A nanobody on a bacterial winged-helix regulator: variant notes

The target is a winged helix-turn-helix transcriptional regulator from Campylobacterales, a member of a broad class of proteins that typically bind DNA. The binder is a nanobody of 122 residues. Everything said here about structure or binding comes from computation; nothing has been measured.

Target sequence: MSEKLIRSCCEKGSVLDEVLASLPSYEQVNELAMILQALSDPTRLKIVLALQRYEMCVGEIANMLKASPSNTSHQLKILRMAKIVTYKKEAQMYFYRLASQKVKTLISDLIRMNNGK
Starting nanobody sequence: QVQLVESGGGSVQAGGSLRLSCAASGSISRFNFMGWYRQAPGKQRELVAAIMSRGFTYYADFVKGRFTISRDNAKNTVYLQMNSLKPEDTAVYYCKATRFGDDEDEEDYDYWGQGTQVTVSS

In silico complex, binder last:
Amino acid sequence: MSEKLIRSCCEKGSVLDEVLASLPSYEQVNELAMILQALSDPTRLKIVLALQRYEMCVGEIANMLKASPSNTSHQLKILRMAKIVTYKKEAQMYFYRLASQKVKTLISDLIRMNNGK
Amino acid sequence: QVQLVESGGGSVQAGGSLRLSCAASGSISRFNFMGWYRQAPGKQRELVAAIMSRGFTYYADFVKGRFTISRDNAKNTVYLQMNSLKPEDTAVYYCKATRFGDDEDEEDYDYWGQGTQVTVSS
Repeated sequence: MSEKLIRSCCEKGSVLDEVLASLPSYEQVNELAMILQALSDPTRLKIVLALQRYEMCVGEIANMLKASPSNTSHQLKILRMAKIVTYKKEAQMYFYRLASQKVKTLISDLIRMNNGK
Repeated sequence: QVQLVESGGGSVQAGGSLRLSCAASGSISRFNFMGWYRQAPGKQRELVAAIMSRGFTYYADFVKGRFTISRDNAKNTVYLQMNSLKPEDTAVYYCKATRFGDDEDEEDYDYWGQGTQVTVSS
């Protein structure tokens, strides 16, 4: 085994300075954390996976989850506040979908990770 | 651009039937939502029936089983079969289709037909 000079991870601040300069802002990190918290629940993740392919009204989502409309609306509110889903209102109908292509890409990547086991 | 053309409107006696057609100039499989709205003079446009991309259907309460919405992807056409028509059904009927935007910065695309008159006489 060759011996090398052991260098402290705290030797000069050059690596630390580079890391700090490259980190997203505090606000960006908090937004990322909110997204991950919203997706960490199996029920909300099931909603998001279904919306990956189709827009769905609250009634359809409630039926899929075998849950009450009120519980379903609560789950959707959490996802909407995290900007993961949005909706279009037509008359008295609310049609939910993923909020953006960025969200669709994220979910697709998660699916690929899981399937690539 | 997608064009929607309605046909099949006309005048009928109460209790009669009409079948409305909405032909699209492109593939209807791309639409997340297709539906029929109606507008009577002096009233706001109201949803009558809708069909989603995977076949789920919605009907307004006033339909009460009298109307049936369907789609034919091969013909790029959505239909509204209207049975047991009442004078209260007299209105201009509009086809609407919605394609959701692909990005958070992109708006949804709503397409409307020009309307077809339905008149039901007592």

Residues are numbered sequentially along each chain, so the nanobody numbers do not follow an antibody scheme. The surface in play on the target mixes charge with patches of nonpolar side chain. Helix residues G59, E60 and N63 lie on one side, strand residues K88, E90, M93, F95 and R97 form another part, and loops contribute Y54 to C57, A91, Q92, A99 and S100.

The starting nanobody meets this surface with all three CDR loops. In CDR1, N32 hydrogen-bonds to target E55 and F33 rests against target F95. In CDR2, M52 also touches F95, R54 forms a salt bridge with target E60, F56 covers C57 and E60, and Y58 reaches Q92 and M93. CDR3 brings K96 to target E90 as a salt bridge, T98 to K88, and F100 to E55, K88 and R97, while D108 and D110 pair with the target's basic R97 and K88. From the framework, Y37 hydrogen-bonds to E90 and L47 sits against A91. This design is the initial parent.

The first variant carries one replacement in CDR3, T98->I. It is predicted to bind more tightly than the parent. T98 lies against target K88, whereas I98 lies against target E90. Isoleucine is larger and less polar than threonine, so the likely benefit is more nonpolar contact with the carbon portion of the glutamate side chain. I98 is carried forward in the new parent.

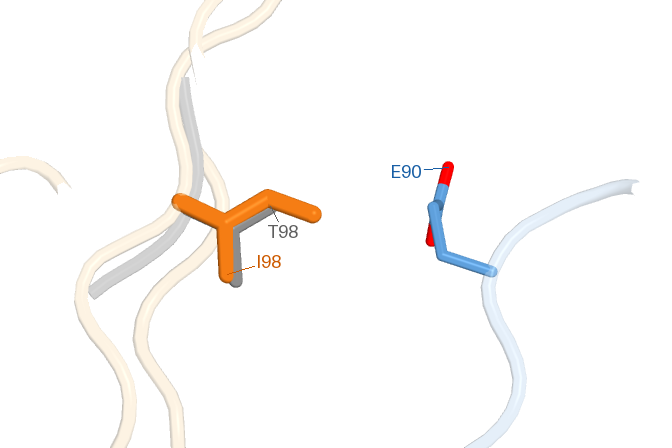
T98->I in the nanobody, with the old side chain gray, the new one orange and target residue E90 blue; the old binder is laid onto the new pose. The close-ups each come from a single predicted structure, whose polar contacts are dashed; only those that persist from model to model count as bonds in the text.

The next variant has F100->W, also in CDR3. Its predicted binding is essentially level with the parent's. F100 packs against target E55 and F95; W100 keeps both and adds K88, and framework L47 gains M93. Against that, F33 loses its contact with F95 and the D102 backbone loses a hydrogen bond to K104, though D110 no longer sits near the like-charged E90. These gains and losses may roughly cancel. The parent keeps F100.

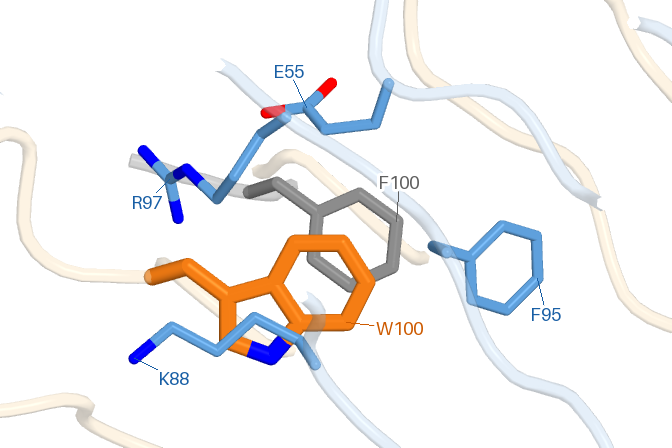
F100->W in the nanobody, with target residues E55, K88, F95 and R97.

A variant with the single replacement Y58->T tests CDR2. The change is predicted to diminish binding. Both Y58 and T58 touch target M93, but threonine is smaller and has no aromatic ring, so it probably covers the methionine less well. Elsewhere, R54 loses the hydrogen bond its side chain makes to the backbone of target E55. Y58 stays.

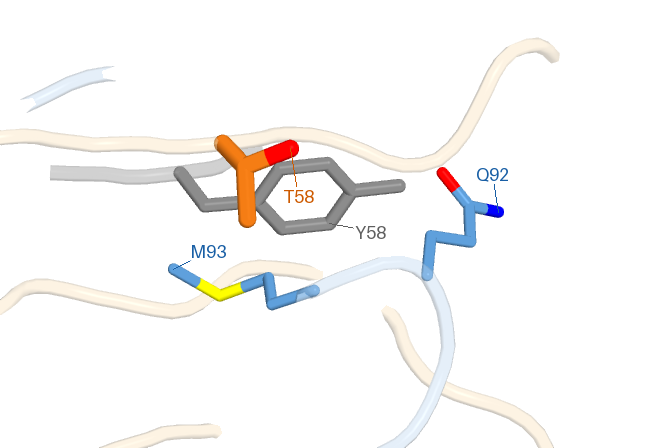
Y58->T in the nanobody, with target residues Q92 and M93.

Three replacements come together in the next variant: F56->K and Y58->W in CDR2, and E104->H in CDR3. The set is expected to reduce affinity. F56 lies across target C57, G59 and E60, while K56 retains only E60. W58 holds M93 and adds Q92, but H104 has no lasting contact where E104 rests against S100. M52 picks up M93, and the D102 backbone loses its bond to K104. Swapping a nonpolar ring for a flexible charged chain at position 56 may contribute, although the three effects cannot be separated. The parent is unchanged.

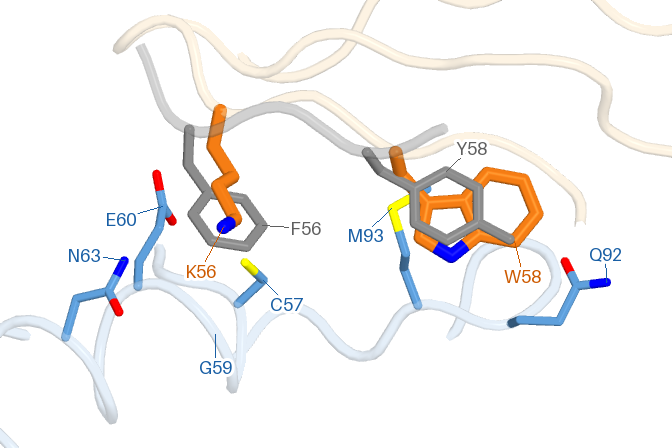
F56->K and Y58->W in the nanobody, with target residues C57, G59, E60, N63, Q92 and M93.

Next come N32->Y in CDR1, F56->L in CDR2 and G101->A in CDR3, all in one variant. Together they are predicted to weaken binding severely. In the parent, N32 hydrogen-bonds to target E55, F56 covers C57, G59 and E60, and G101 makes only slight contact with E55 and R97. The model gives no reliable placement for the variant, so its new contacts cannot be read. Leucine lacks the flat ring of phenylalanine, which may matter at position 56, but the blame cannot be assigned. None of the three is kept.

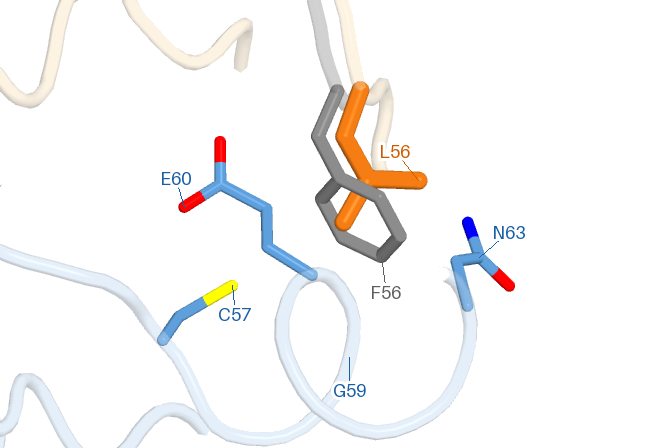
F56->L in the nanobody, with target residues C57, G59, E60 and N63.

Another triple variant combines F33->W in CDR1, F56->D in CDR2 and F100->R in CDR3. It is predicted to bind far more weakly than the parent. The three phenylalanines are spread over the site: F33 on target E90 and F95, F56 on C57, G59 and E60, and F100 on E55 and F95. No dependable pose emerges for their substitutes. One plausible cost is D56, which would bring a negative charge toward the acidic E60, but this variant does not isolate it. All three phenylalanines remain in the parent.

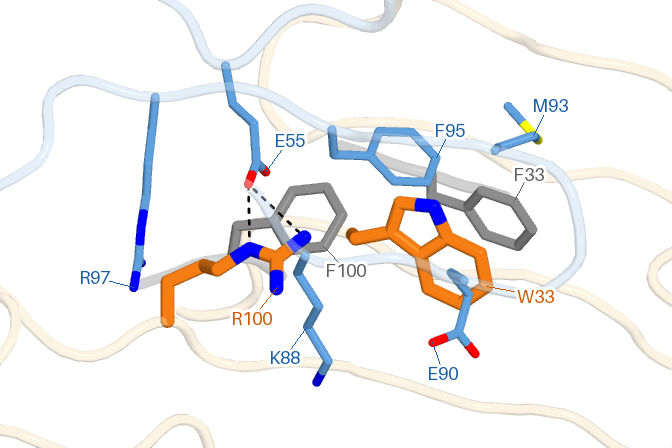
F100->R and F33->W in the nanobody, with target residues E55, K88, E90, M93, F95 and R97.

The following variant holds Y58->L in CDR2 with K96->T and I98->T in CDR3, the last of these restoring the starting residue. Binding is predicted to drop by a large margin. In the parent, Y58 packs on target M93, K96 both packs on E90 and forms a salt bridge with it, and I98 packs on E90 too. The variant's own interface is not modelled with confidence. Threonine at 96 has no charge with which to pair with E90, a likely part of the loss, though the other two changes may share it. The parent retains Y58, K96 and I98.

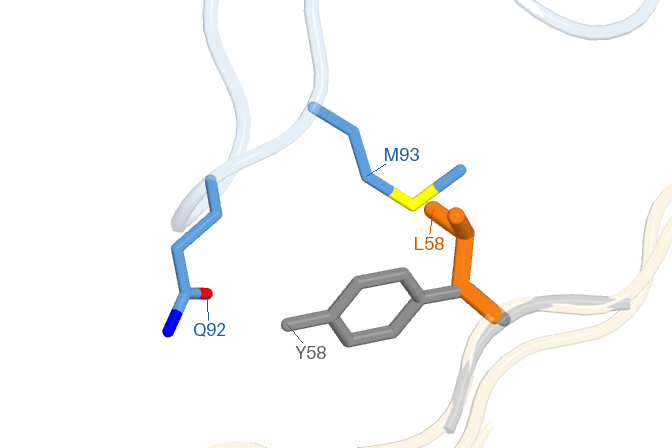
Y58->L in the nanobody, laid onto the earlier design's pose, with target residues Q92 and M93.

N32->L in CDR1, F100->I and D108->G in CDR3 make up the next variant. The combination is expected to reduce affinity greatly. The parent's N32 hydrogen-bonds to target E55, F100 packs on E55 and F95, and D108 forms salt bridges with K88 and R97. How the replacements sit is uncertain in the model. Glycine has no side chain to carry the charge of D108, so losing those salt bridges is a reasonable suspect, but not a proven one. The parent stands.

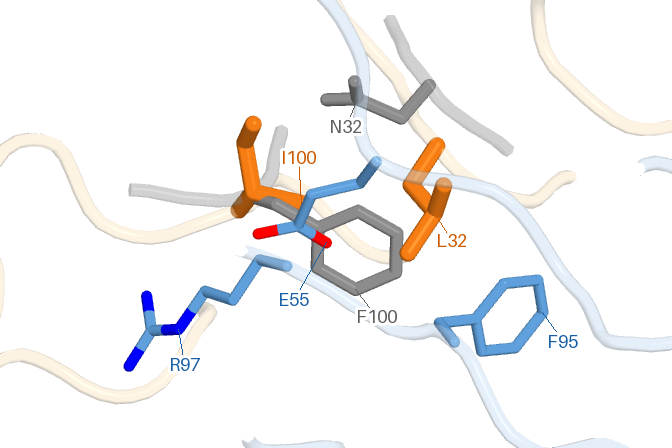
F100->I and N32->L in the nanobody, with target residues E55, F95 and R97.

A further triple variant has Y58->I in CDR2 and F100->R and G101->D in CDR3. It is predicted to bind more weakly, a plain loss rather than a collapse. Y58 covers target M93 and F100 covers E55 and F95 in the parent, with G101 only grazing E55 and R97. The pose is too uncertain to show what replaces these contacts. Both Y58->I and F100->R remove an aromatic ring from beside a nonpolar target residue, which may account for some of the loss. Nothing is carried forward.

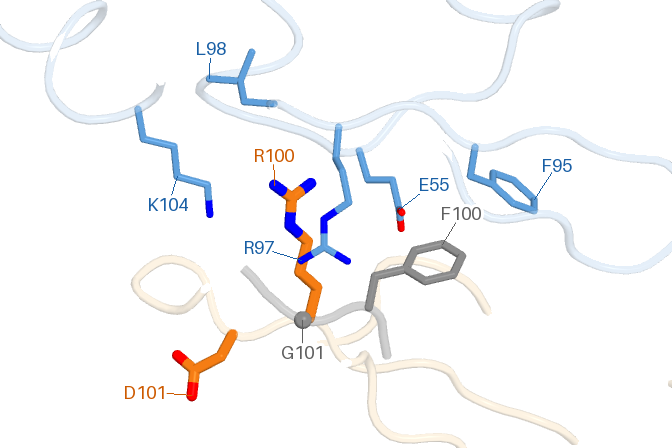
F100->R and G101->D in the nanobody, with target residues E55, F95, R97, L98 and K104.

The next variant joins M52->V and F56->Y in CDR2 to D102->E in CDR3. Together the replacements are predicted to boost binding. Yet the listed contacts hardly move: V52 still touches target E60 and F95, as M52 does, and Y56 still covers C57, G59 and E60. D102's backbone hydrogen bond to K104 gives way to light contact between E102 and both R97 and K104. These contacts do not explain the gain, nor do they show which replacement supplies it. V52, Y56 and E102 all enter the new parent.

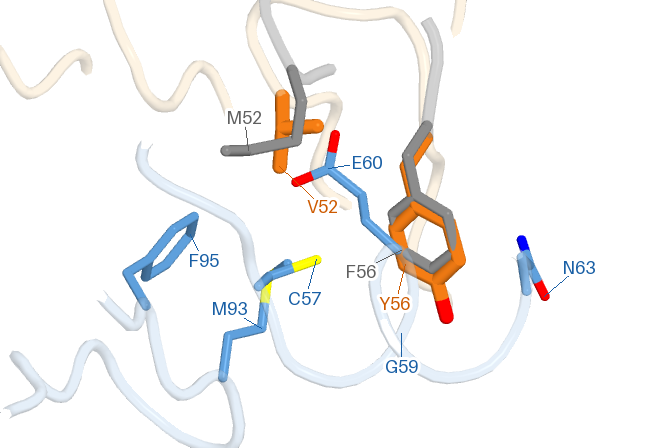
F56->Y and M52->V in the nanobody, with target residues C57, G59, E60, N63, M93 and F95.

F33->W now appears as a lone replacement in CDR1. The variant is predicted to bind more weakly than the parent. F33 and W33 touch the same target residues, E90, M93 and F95, so no contact is visibly lost. Tryptophan is bulkier, and a poorer fit in the same place is a cautious explanation. F33 remains.

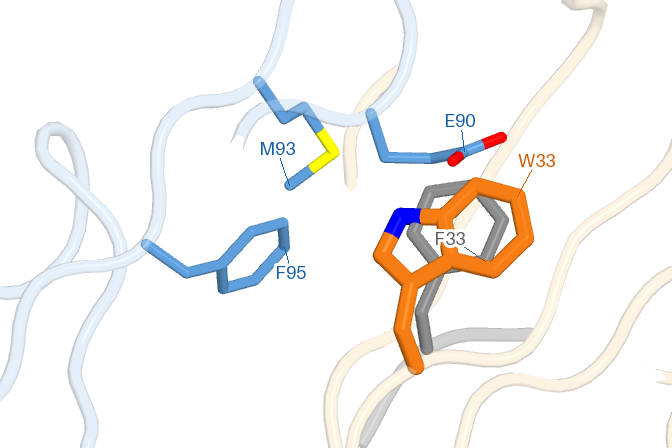
F33->W in the nanobody, with target residues E90, M93 and F95.

The next variant keeps to CDR1 and CDR2, with F33->Y, A50->D and Y56->F. Its predicted binding is much weaker. In the parent, F33 packs on target E90, M93 and F95, A50 comes only lightly near M93, and Y56 lies on C57, G59 and E60. The variant has no trustworthy modelled pose. Aspartate at 50 would put a charge near the nonpolar M93, a possible penalty, but the other replacements could also contribute. The parent keeps its residues at all three positions.

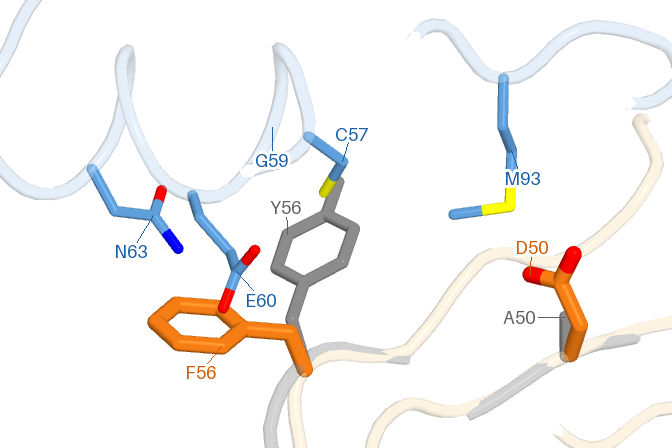
Y56->F and A50->D in the nanobody, laid onto the earlier design's pose, with target residues C57, G59, E60, N63 and M93.

Three CDR3 replacements, F100->L, E102->S and D108->P, are tried at once. They are predicted to diminish binding sharply. The parent's F100 packs on target E55, K88 and F95, E102 lightly meets R97 and K104, and D108 forms a salt bridge with K88. Their replacements cannot be placed with confidence. Two acidic side chains facing basic target residues are lost here, which probably hurts, although the leucine change is not separated from them. The parent is retained.

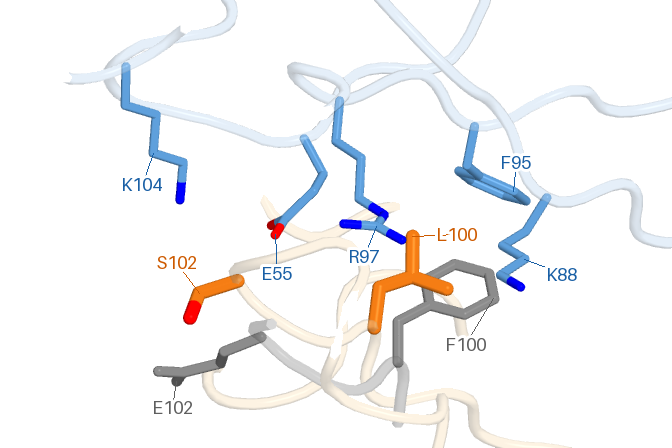
F100->L and E102->S in the nanobody, with target residues E55, K88, F95, R97 and K104.

R54->K in CDR2 is paired with G101->R in CDR3. The pair is expected to reduce affinity. Binder R54 packs on target Y54, forms a salt bridge with E60 and hydrogen-bonds to the backbone of E55; K54 keeps only the contact with Y54. At 101, the glycine's backbone hydrogen bond to target R97 disappears, and R101 packs on R97 despite their like charges. That repulsion and the lost salt bridge may both count, but their shares are unknown. R54 and G101 stay in the parent.

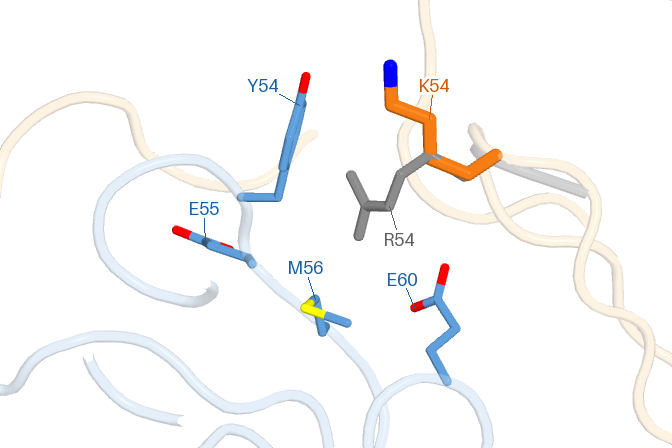
R54->K in the nanobody, with target residues Y54, E55, M56 and E60.

Another pair follows: Y56->F in CDR2 and E102->D in CDR3, both returning to the starting residues. The variant is predicted to bind more weakly than the parent. F56 covers the same target C57, G59 and E60 as Y56, and D102 even gains backbone hydrogen bonds to R97 and K104. The contacts therefore do not account for the loss. What can be said is that the variant gives up the tyrosine hydroxyl and the longer acidic chain, without showing which matters. Y56 and E102 are kept.

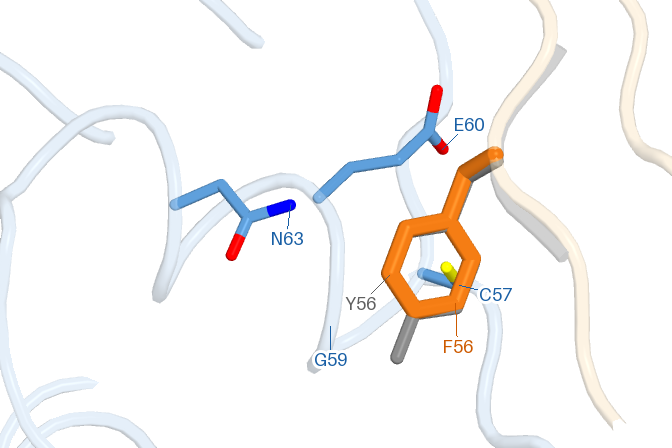
Y56->F in the nanobody, with target residues C57, G59, E60 and N63.

In CDR1, N32->R is made alone. Predicted binding stays about where it was. N32 lightly touches target E55 and F95, while R32 makes only light contact with E55. Arginine could in principle pair with that acidic residue, but no salt bridge forms in this model, which fits the lack of a clear change. N32 remains in the parent.

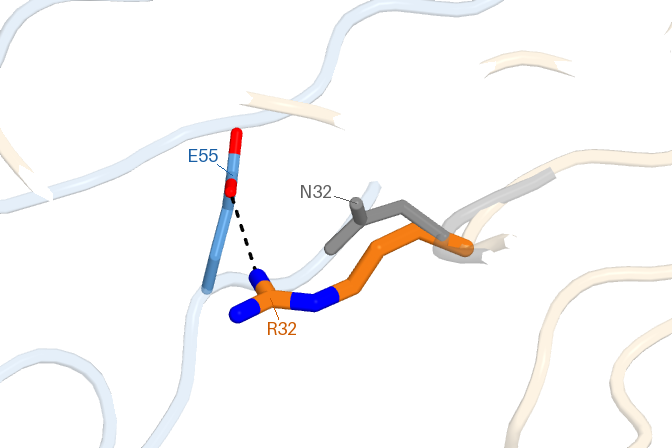
N32->R in the nanobody, with target residue E55.

N32->R is next combined with D110->Q in CDR3. This variant is predicted to bind more tightly. Here R32 packs on target E55 and F95 and forms salt bridges with E55 and E60. D110 sits near the like-charged E90, whereas neutral Q110 only brushes it, so relief of repulsion is a likely help. Some contacts go: R54 with Y54, F100 with E55, and the G101 backbone bond to R97. Since N32->R alone leaves binding about level, the gain depends on having D110->Q present, but D110->Q is never seen alone. R32 and Q110 both join the new parent.

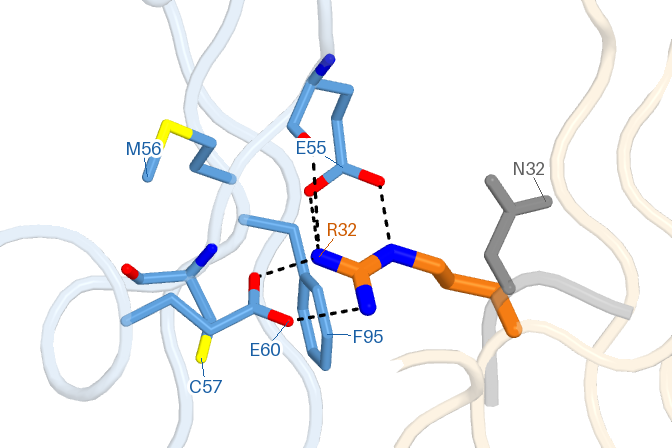
N32->R in the nanobody, with target residues E55, M56, C57, E60 and F95.

One more variant brings together Y56->F in CDR2 and K96->L and E104->T in CDR3. It is predicted to bind far more weakly than the parent. Y56 covers target C57, G59, E60 and M93, K96 packs on and forms a salt bridge with E90, and E104 lightly touches R97, A99 and S100. No firm pose is available for the variant. Leucine cannot replace the positive charge of K96 opposite E90, a probable contributor, but the three changes remain entangled. The parent is left as it is.

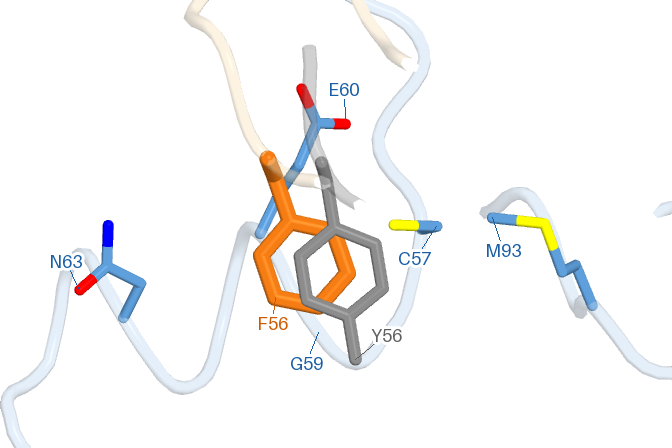
Y56->F in the nanobody, with target residues C57, G59, E60, N63 and M93.

The best design overall is therefore the parent carrying T98->I, M52->V, F56->Y, D102->E, N32->R and D110->Q. It is predicted to bind far more tightly than the starting nanobody, and its modelled interface is confident.

Final nanobody sequence: QVQLVESGGGSVQAGGSLRLSCAASGSISRFRFMGWYRQAPGKQRELVAAIVSRGYTYYADFVKGRFTISRDNAKNTVYLQMNSLKPEDTAVYYCKAIRFGEDEDEEDYQYWGQGTQVTVSS

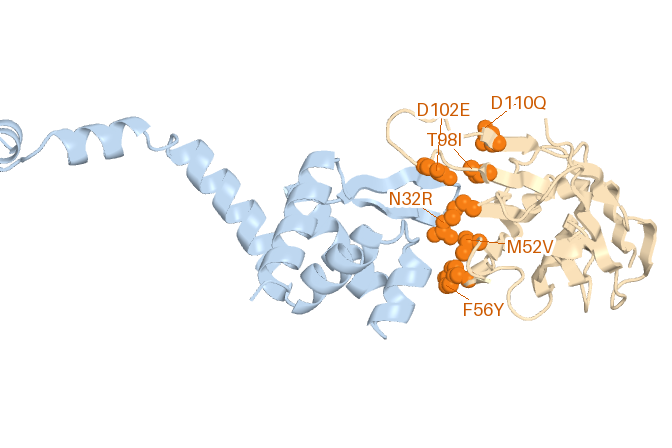
The whole final complex, with the target pale blue, the nanobody pale orange and the side chains that differ from the start shown as orange spheres.

What the predictions favor is a binder that matches the target's charges while covering its nonpolar patches. Opposite target E90, they favor a positive side chain at K96 and a branched nonpolar one at I98. The isoleucine has direct support from a single replacement; the lysine is supported only by losses in mixed variants. Near E55 and E60, arginine suits positions 54 and 32, though R32 shows a benefit only alongside Q110. Acidic D108 suits the basic K88, and E102 lies near R97 and K104, but neither is isolated.

Aromatic side chains carry much of the rest. F33 is preferred to tryptophan over E90, M93 and F95, and Y58 is preferred to threonine over M93; both comparisons are direct. At 100, phenylalanine and tryptophan are predicted to be about equal, while arginine, isoleucine and leucine appear only in weaker combinations. Y56 is favored over C57, G59 and E60, with the caution that every replacement there comes with others.

The predictions advise against giving up the positive charge facing E90, placing negative charge near E60 or E90, or adding positive charge beside R97. They also advise against trimming the rings that cover M93 and F95. Position 101 is best left as glycine on present evidence, since alanine, aspartate and arginine all occur in weaker variants, though never alone.